Designing a minibinder against NosL

The target is nitrous oxide reductase accessory protein NosL, from Campylobacterales: MRLFLALVLSMSLLQADTIPKKAKCPVCGMWVSKYPKWVATIRYEDNSSLYFDGVKDMMKFYLEPTRFKHQIKKISSITVIDYYSLKSIDAKKAYYVSGSNVYGPMGVELIPFLTEDDAKAFKDDHEGKRVIRFSQITKDMLY

The starting design is a 65-residue minibinder: QEPPPPEGGPEASRYSKAARRRRARLRLFRLELMLIEAMRSPDGDEDAMYYLMQQLQDELERLNQ

The predicted pose of the binder on its target:
Amino acid sequence: MRLFLALVLSMSLLQADTIPKKAKCPVCGMWVSKYPKWVATIRYEDNSSLYFDGVKDMMKFYLEPTRFKHQIKKISSITVIDYYSLKSIDAKKAYYVSGSNVYGPMGVELIPFLTEDDAKAFKDDHEGKRVIRFSQITKDMLY
Amino acid sequence: QEPPPPEGGPEASRYSKAARRRRARLRLFRLELMLIEAMRSPDGDEDAMYYLMQQLQDELERLNQ
């Protein structure tokens, strides 16, 4: 019984947040595995993926994909990391805090949350300016 | 005459001492994991480690309020 429980726990730990060690962000060129808690991921229907150093770089690519020397392909999902739980969540359903004093790997960042309540709390805890949705993110917020 | 509204409505409970301490503990856990990851990196990013240590100190101060 205890040996089986220990094996199950070990397997659960092996499943946590694996990013390819050689994944480069197609926007900034940095190794994504260096900052795994900031990762944003675009998955395509052909089973390929692109990995980004945060929400801002992922959104730069999403809104203007032809700028970054990649074929336009059908997207199957987009994920970001919920700030508090550290779990991968659907980027299109997440809440984002803009303008906070919490920096990502590239400086000022859009901080993603699973719930609106956590986003509102983070905004007030860390001097954020707005809570916004995926569809409200525009190019002028990225540069 | 209507009774006063109940204390601790949804927005007030978000900012209770208990709720703030919960968020601080979660953020401290995230920062600790990120610092461990930065220390294990073969490229060693001293600026990232310094930033994370500053954020840890800030969050510890928040926890003590």

The site on the target includes the stretch from K34 to W38, a segment around Y83 and Y84, a loop from N101 to P105, and a helix bearing D117, D118, D124 and D125. Every structure and binding effect described here is computed, not measured. Each variant is compared with the parent sequence, the best design up to that point.

R14K + R62H is predicted to weaken binding sharply. In the parent, R14 on the binder's first helix forms a salt bridge with target D117 and lies against K120 and A121, while R62 on the third helix hydrogen-bonds to the backbone of target D125. The variant has no reliable placement. Shorter side chains may miss these partners, but neither replacement can be blamed individually.

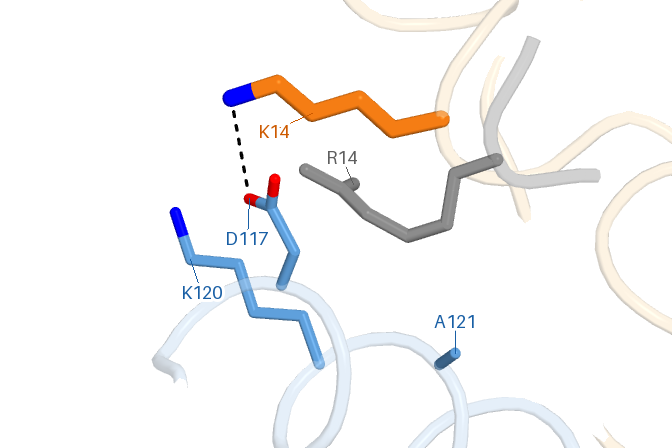
R14K near target D117, K120 and A121, with the old side chain gray, the new one orange and target residues blue. Only one of the repeated predictions is pictured each time, with dashes for its possible hydrogen bonds; the text goes by what most predictions agree on, which may be fewer bonds.

Put simply, R27L makes the binder stick much less tightly in the prediction. R27, on the second helix, hydrogen-bonds to target Y83 and rests against both Y83 and H126. Leucine's side chain cannot hydrogen-bond, which may be why no dependable complex emerges.

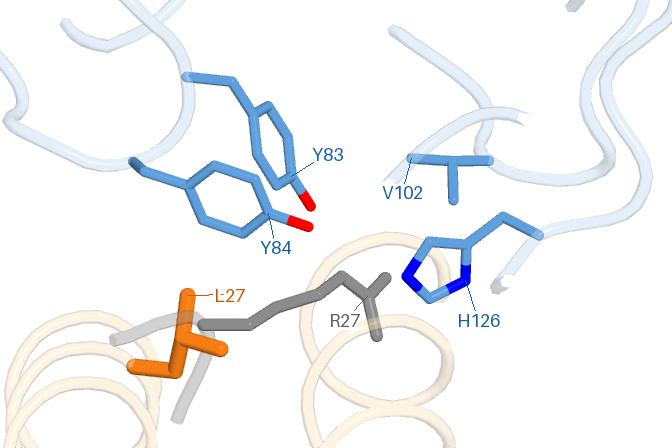
R27L laid onto the earlier design's pose, near target Y83, Y84, V102 and H126.

Grafting E61R onto the parent sequence greatly loosens its predicted grip. E61, on the binder's third helix, has no lasting contact with the target, yet reversing its charge leaves the binding position uncertain. The contacts do not explain this.

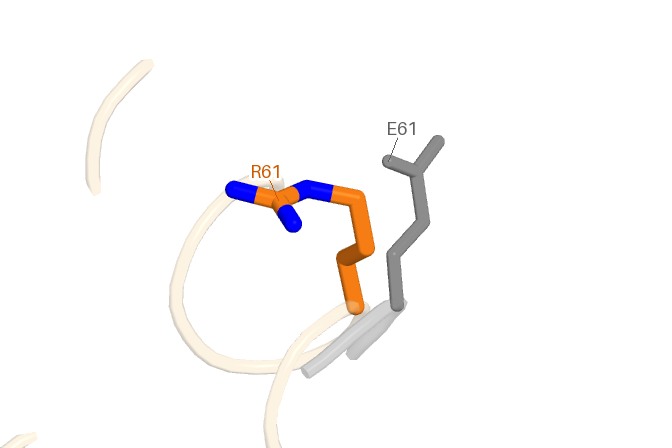
E61R, with no target residue close enough to be drawn.

With L26F, modelled binding suffers badly. L26, on the second helix, sits against target Y84, and the variant finds no convincing fit. Phenylalanine is also hydrophobic, so the trouble may be its larger, rigid ring.

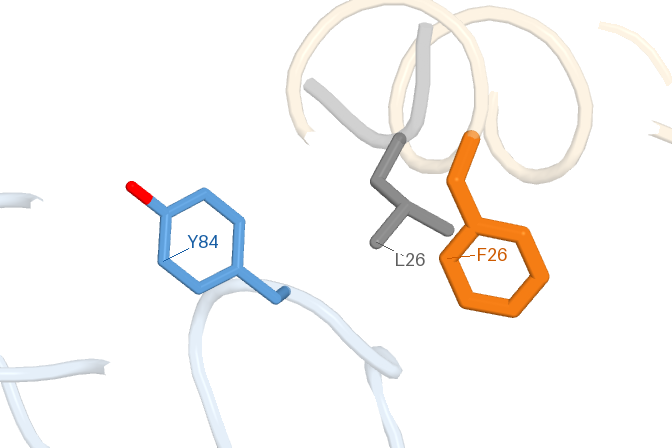
L26F beside target Y84.

Trying S41I, we see predicted binding rise. S41, in the loop after the binder's second helix, only grazes target K34, whereas isoleucine settles against it. Lysine has a long hydrocarbon stem beneath its charged tip, which plausibly suits a nonpolar neighbor. S41I joins the parent sequence.

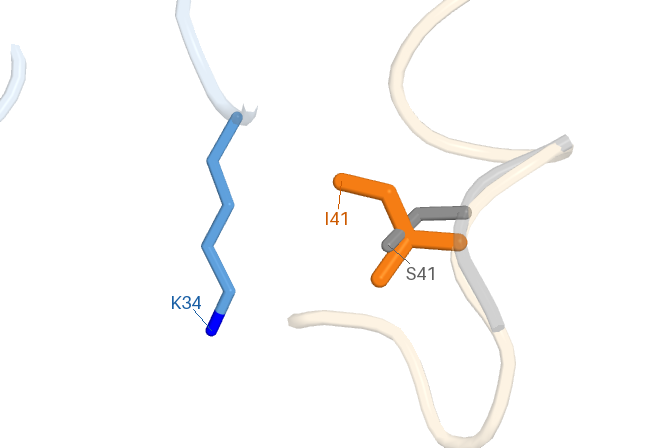
S41I beside target K34.

R27F weakens predicted binding greatly. An aromatic ring might seem a good partner for target Y83 and H126, but the variant has no trustworthy placement. Like leucine, phenylalanine lacks arginine's charge and cannot supply its hydrogen bond to Y83, suggesting that nonpolar contact is insufficient here.

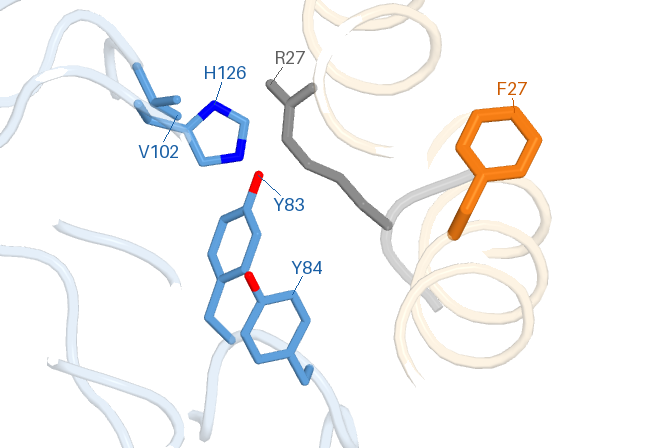
R27F laid onto the earlier design's pose, near target Y83, Y84, V102 and H126.

M34Q + A38L makes the binder stick more tightly, by computation. Both positions are on the binder's second helix. M34 lies against target K37 and W38; glutamine instead hydrogen-bonds to the backbone of target K34 and touches Y35. Binder A38 has no consistent partner, while leucine reaches target K34 and Y35. Meanwhile, binder L33 loses its contact with target K37, and binder E37 its salt bridge to that lysine. The new contacts apparently outweigh the losses, though the credit cannot be divided. Both replacements are carried forward.

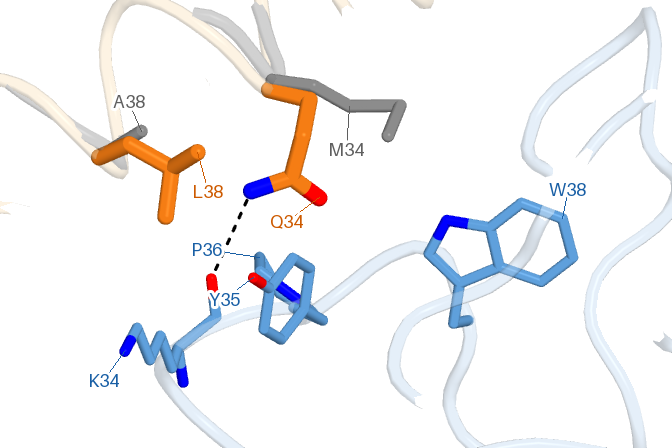
M34Q + A38L near target K34, Y35, P36 and W38, with the old binder laid onto the new pose.

Adding R22K to the parent sequence loosens the modelled grip severely. R22, on the second helix, forms a salt bridge with target D118. Lysine keeps the positive charge but holds no stable contact. Arginine's longer reach and broad, forked tip probably matter as well as its charge.

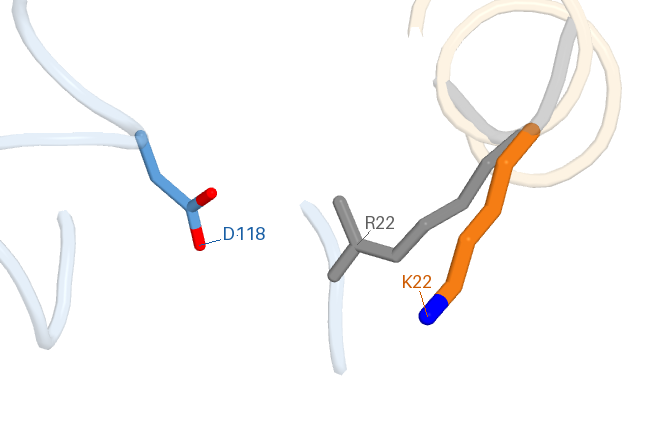
R22K near target D118.

For R27L, now made in the updated parent, predicted binding again suffers heavily. Leucine removes the hydrogen bond to target Y83, and the complex is once more unresolved. The gains around target K34 do not appear to compensate.

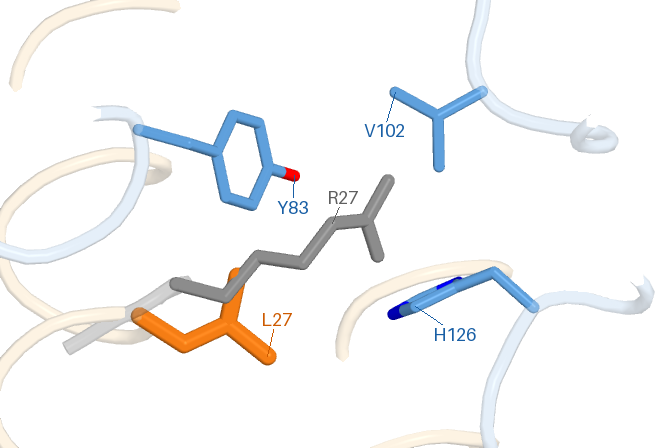
R27L near target Y83, V102 and H126.

When R14Y is tried, computed binding drops steeply. Tyrosine could in principle cover target K120 and A121, but it cannot reproduce arginine's salt bridge to D117, and no clear binding position remains. This variant shows that position 14 is sensitive even when changed alone.

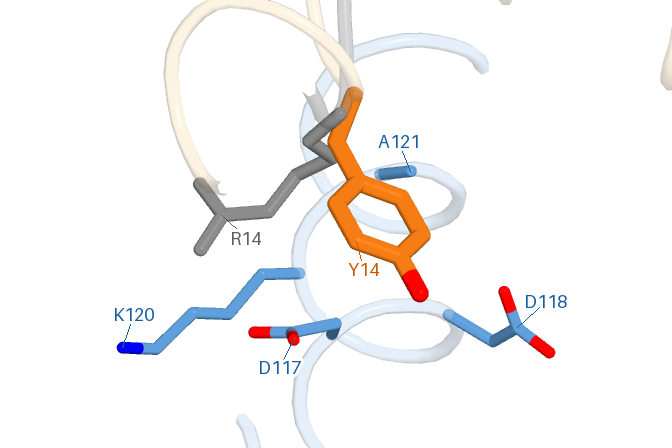
R14Y near target D117, D118, K120 and A121.

L26F + L33E is expected to weaken binding greatly. The pair alters the leucine against target Y84 and puts a charge on a second-helix position that only brushes target L86. The variant cannot be placed with confidence. Since L26F alone had a similar effect earlier, this says little about L33E.

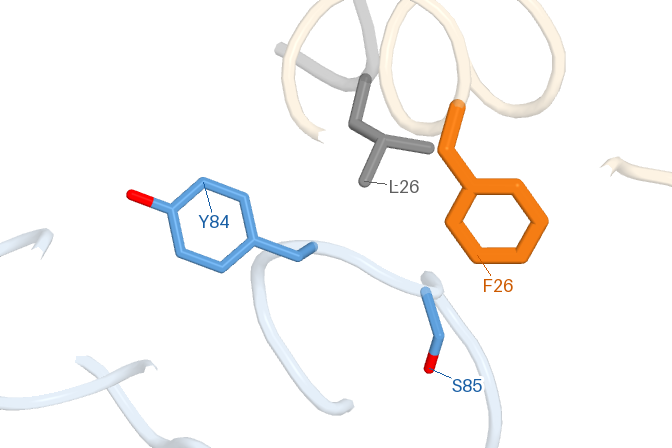
L26F near target Y84 and S85.

L33Q makes the binder stick far less tightly in the model. Binder L33 makes only glancing contact with target L86, so the loss of a credible complex is not explained by that contact. The leucine may help support the binder's own fold.

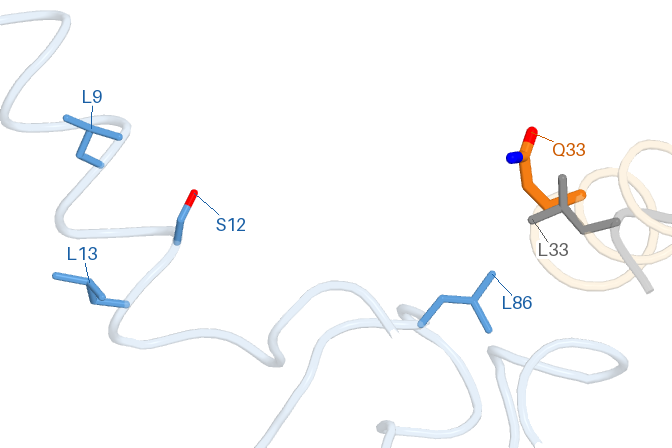
L33Q near target L9, S12, L13 and L86.

Grafting R14D onto the parent sequence drastically loosens its predicted grip, leaving no reliable arrangement. A short, acidic side chain replaces the arginine that paired with target D117. Repulsion is plausible, although the missing salt bridge is what this variant shares with R14Y.

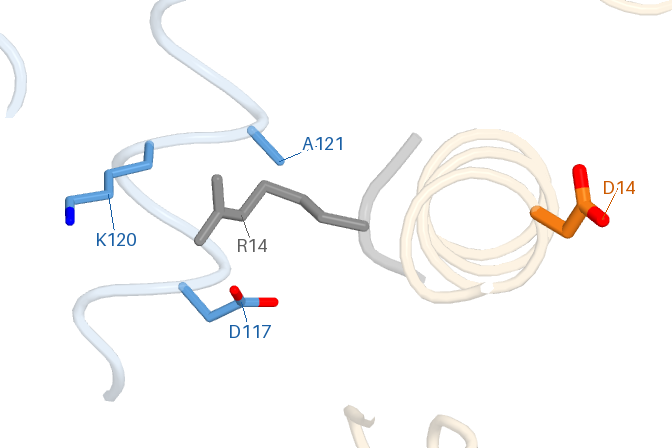
R14D laid onto the earlier design's pose, near target D117, K120 and A121.

With A48L, predicted binding suffers. A48, on the binder's third helix, scarcely reaches target Y35, while leucine lies against Y35 and P105. Binder L33 and E37 regain their contacts with target K37, but binder Q34 loses its hold on target K34 and Y35, and binder L38 leaves K34. Added hydrophobic contact seems not to pay for this rearrangement, and the parent keeps alanine.

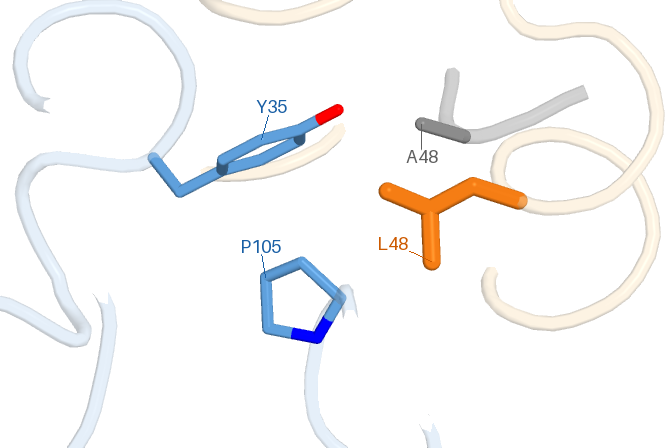
A48L beside target Y35 and P105.

Trying R22T, we see modelled binding drop a long way. Threonine is short and uncharged, so it cannot keep the salt bridge to target D118, and the binder's position becomes uncertain. Together with R22K, this points to a need for arginine itself.

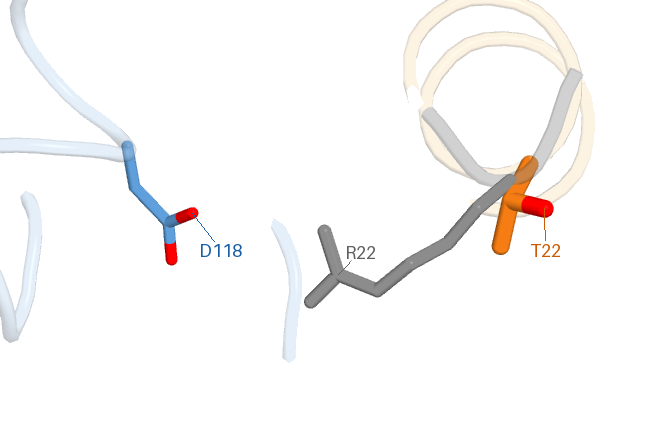
R22T near target D118.

A48Y improves predicted binding. Where alanine just skims target Y35, tyrosine lies against Y35, G104 and P105, and hydrogen-bonds to target W38 and the backbone of Y103. Binder L33, Q34 and E37 gain contact with target K37. Binder Q34 and L38 give up the same contacts as in A48L, so those losses cannot by themselves explain the different outcomes. The likely advantage is a broad ring tipped with a hydroxyl, which can satisfy polar groups that leucine cannot. A48Y enters the parent sequence.

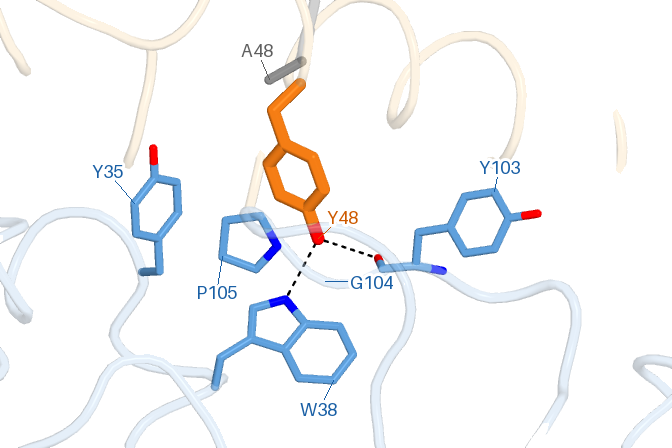
A48Y among target Y35, W38, Y103, G104 and P105.

P4A + P5Y leaves the binder sticking about as before, as far as the prediction can tell. Both positions lie in the binder's opening loop and have no sustained target contact before or after. Binder R62 regains its starting hydrogen bond to the backbone of target D125, without evident benefit. The pair is not kept.

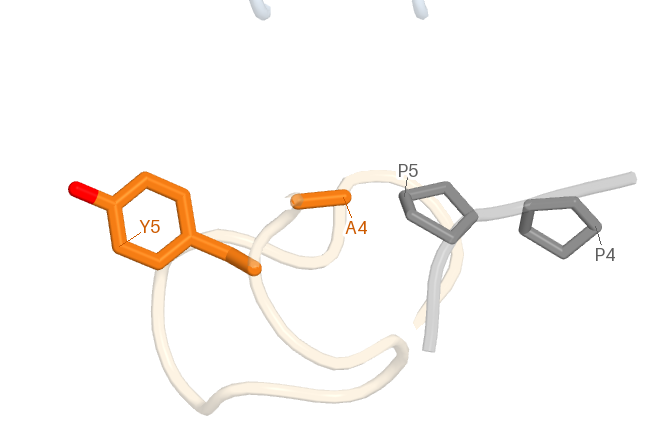
P4A + P5Y with the old binder laid onto the new pose, and no target residue close enough to be drawn.

The best design overall carries M34Q + A38L + S41I + A48Y and is predicted to bind far better than the start, with a confidently modelled interface: QEPPPPEGGPEASRYSKAARRRRARLRLFRLELQLIELMRIPDGDEDYMYYLMQQLQDELERLNQ

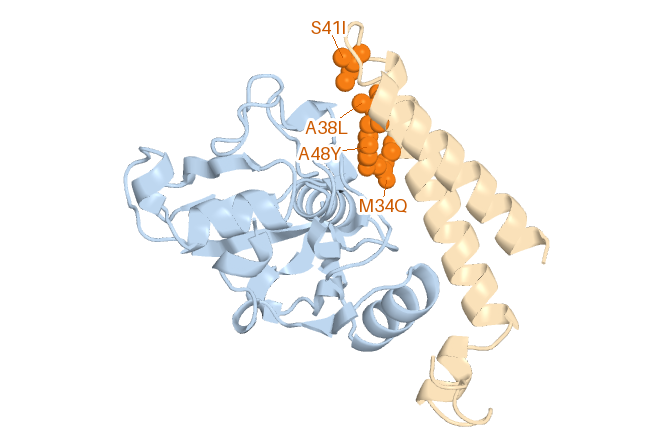
The final complex, with the target pale blue, the binder pale orange and side chains that differ from the start as orange spheres.

The predictions favor keeping arginine at binder positions 14, 22 and 27, facing target D117, D118 and Y83, and leucine at 26 and 33. Binder Y15, R23, F29, R30 and Y51 also carry the interface, meeting target D124, D125, L86, Y83 and Y103 respectively, though replacements there are untested.

The predicted gains lie around target K34 to W38 and the Y103 to P105 loop. They favor isoleucine at binder position 41 against target K34, glutamine at 34 together with leucine at 38, and tyrosine at 48, where it offers both surface contact and hydrogen bonds. They disfavor nonpolar replacements for R27, lysine or threonine for R22, tyrosine or aspartate for R14, phenylalanine at 26, glutamine at 33 and leucine at 48. Arginine at 61 is also best avoided, even though the glutamate it replaces makes no steady contribution to the interface contacts.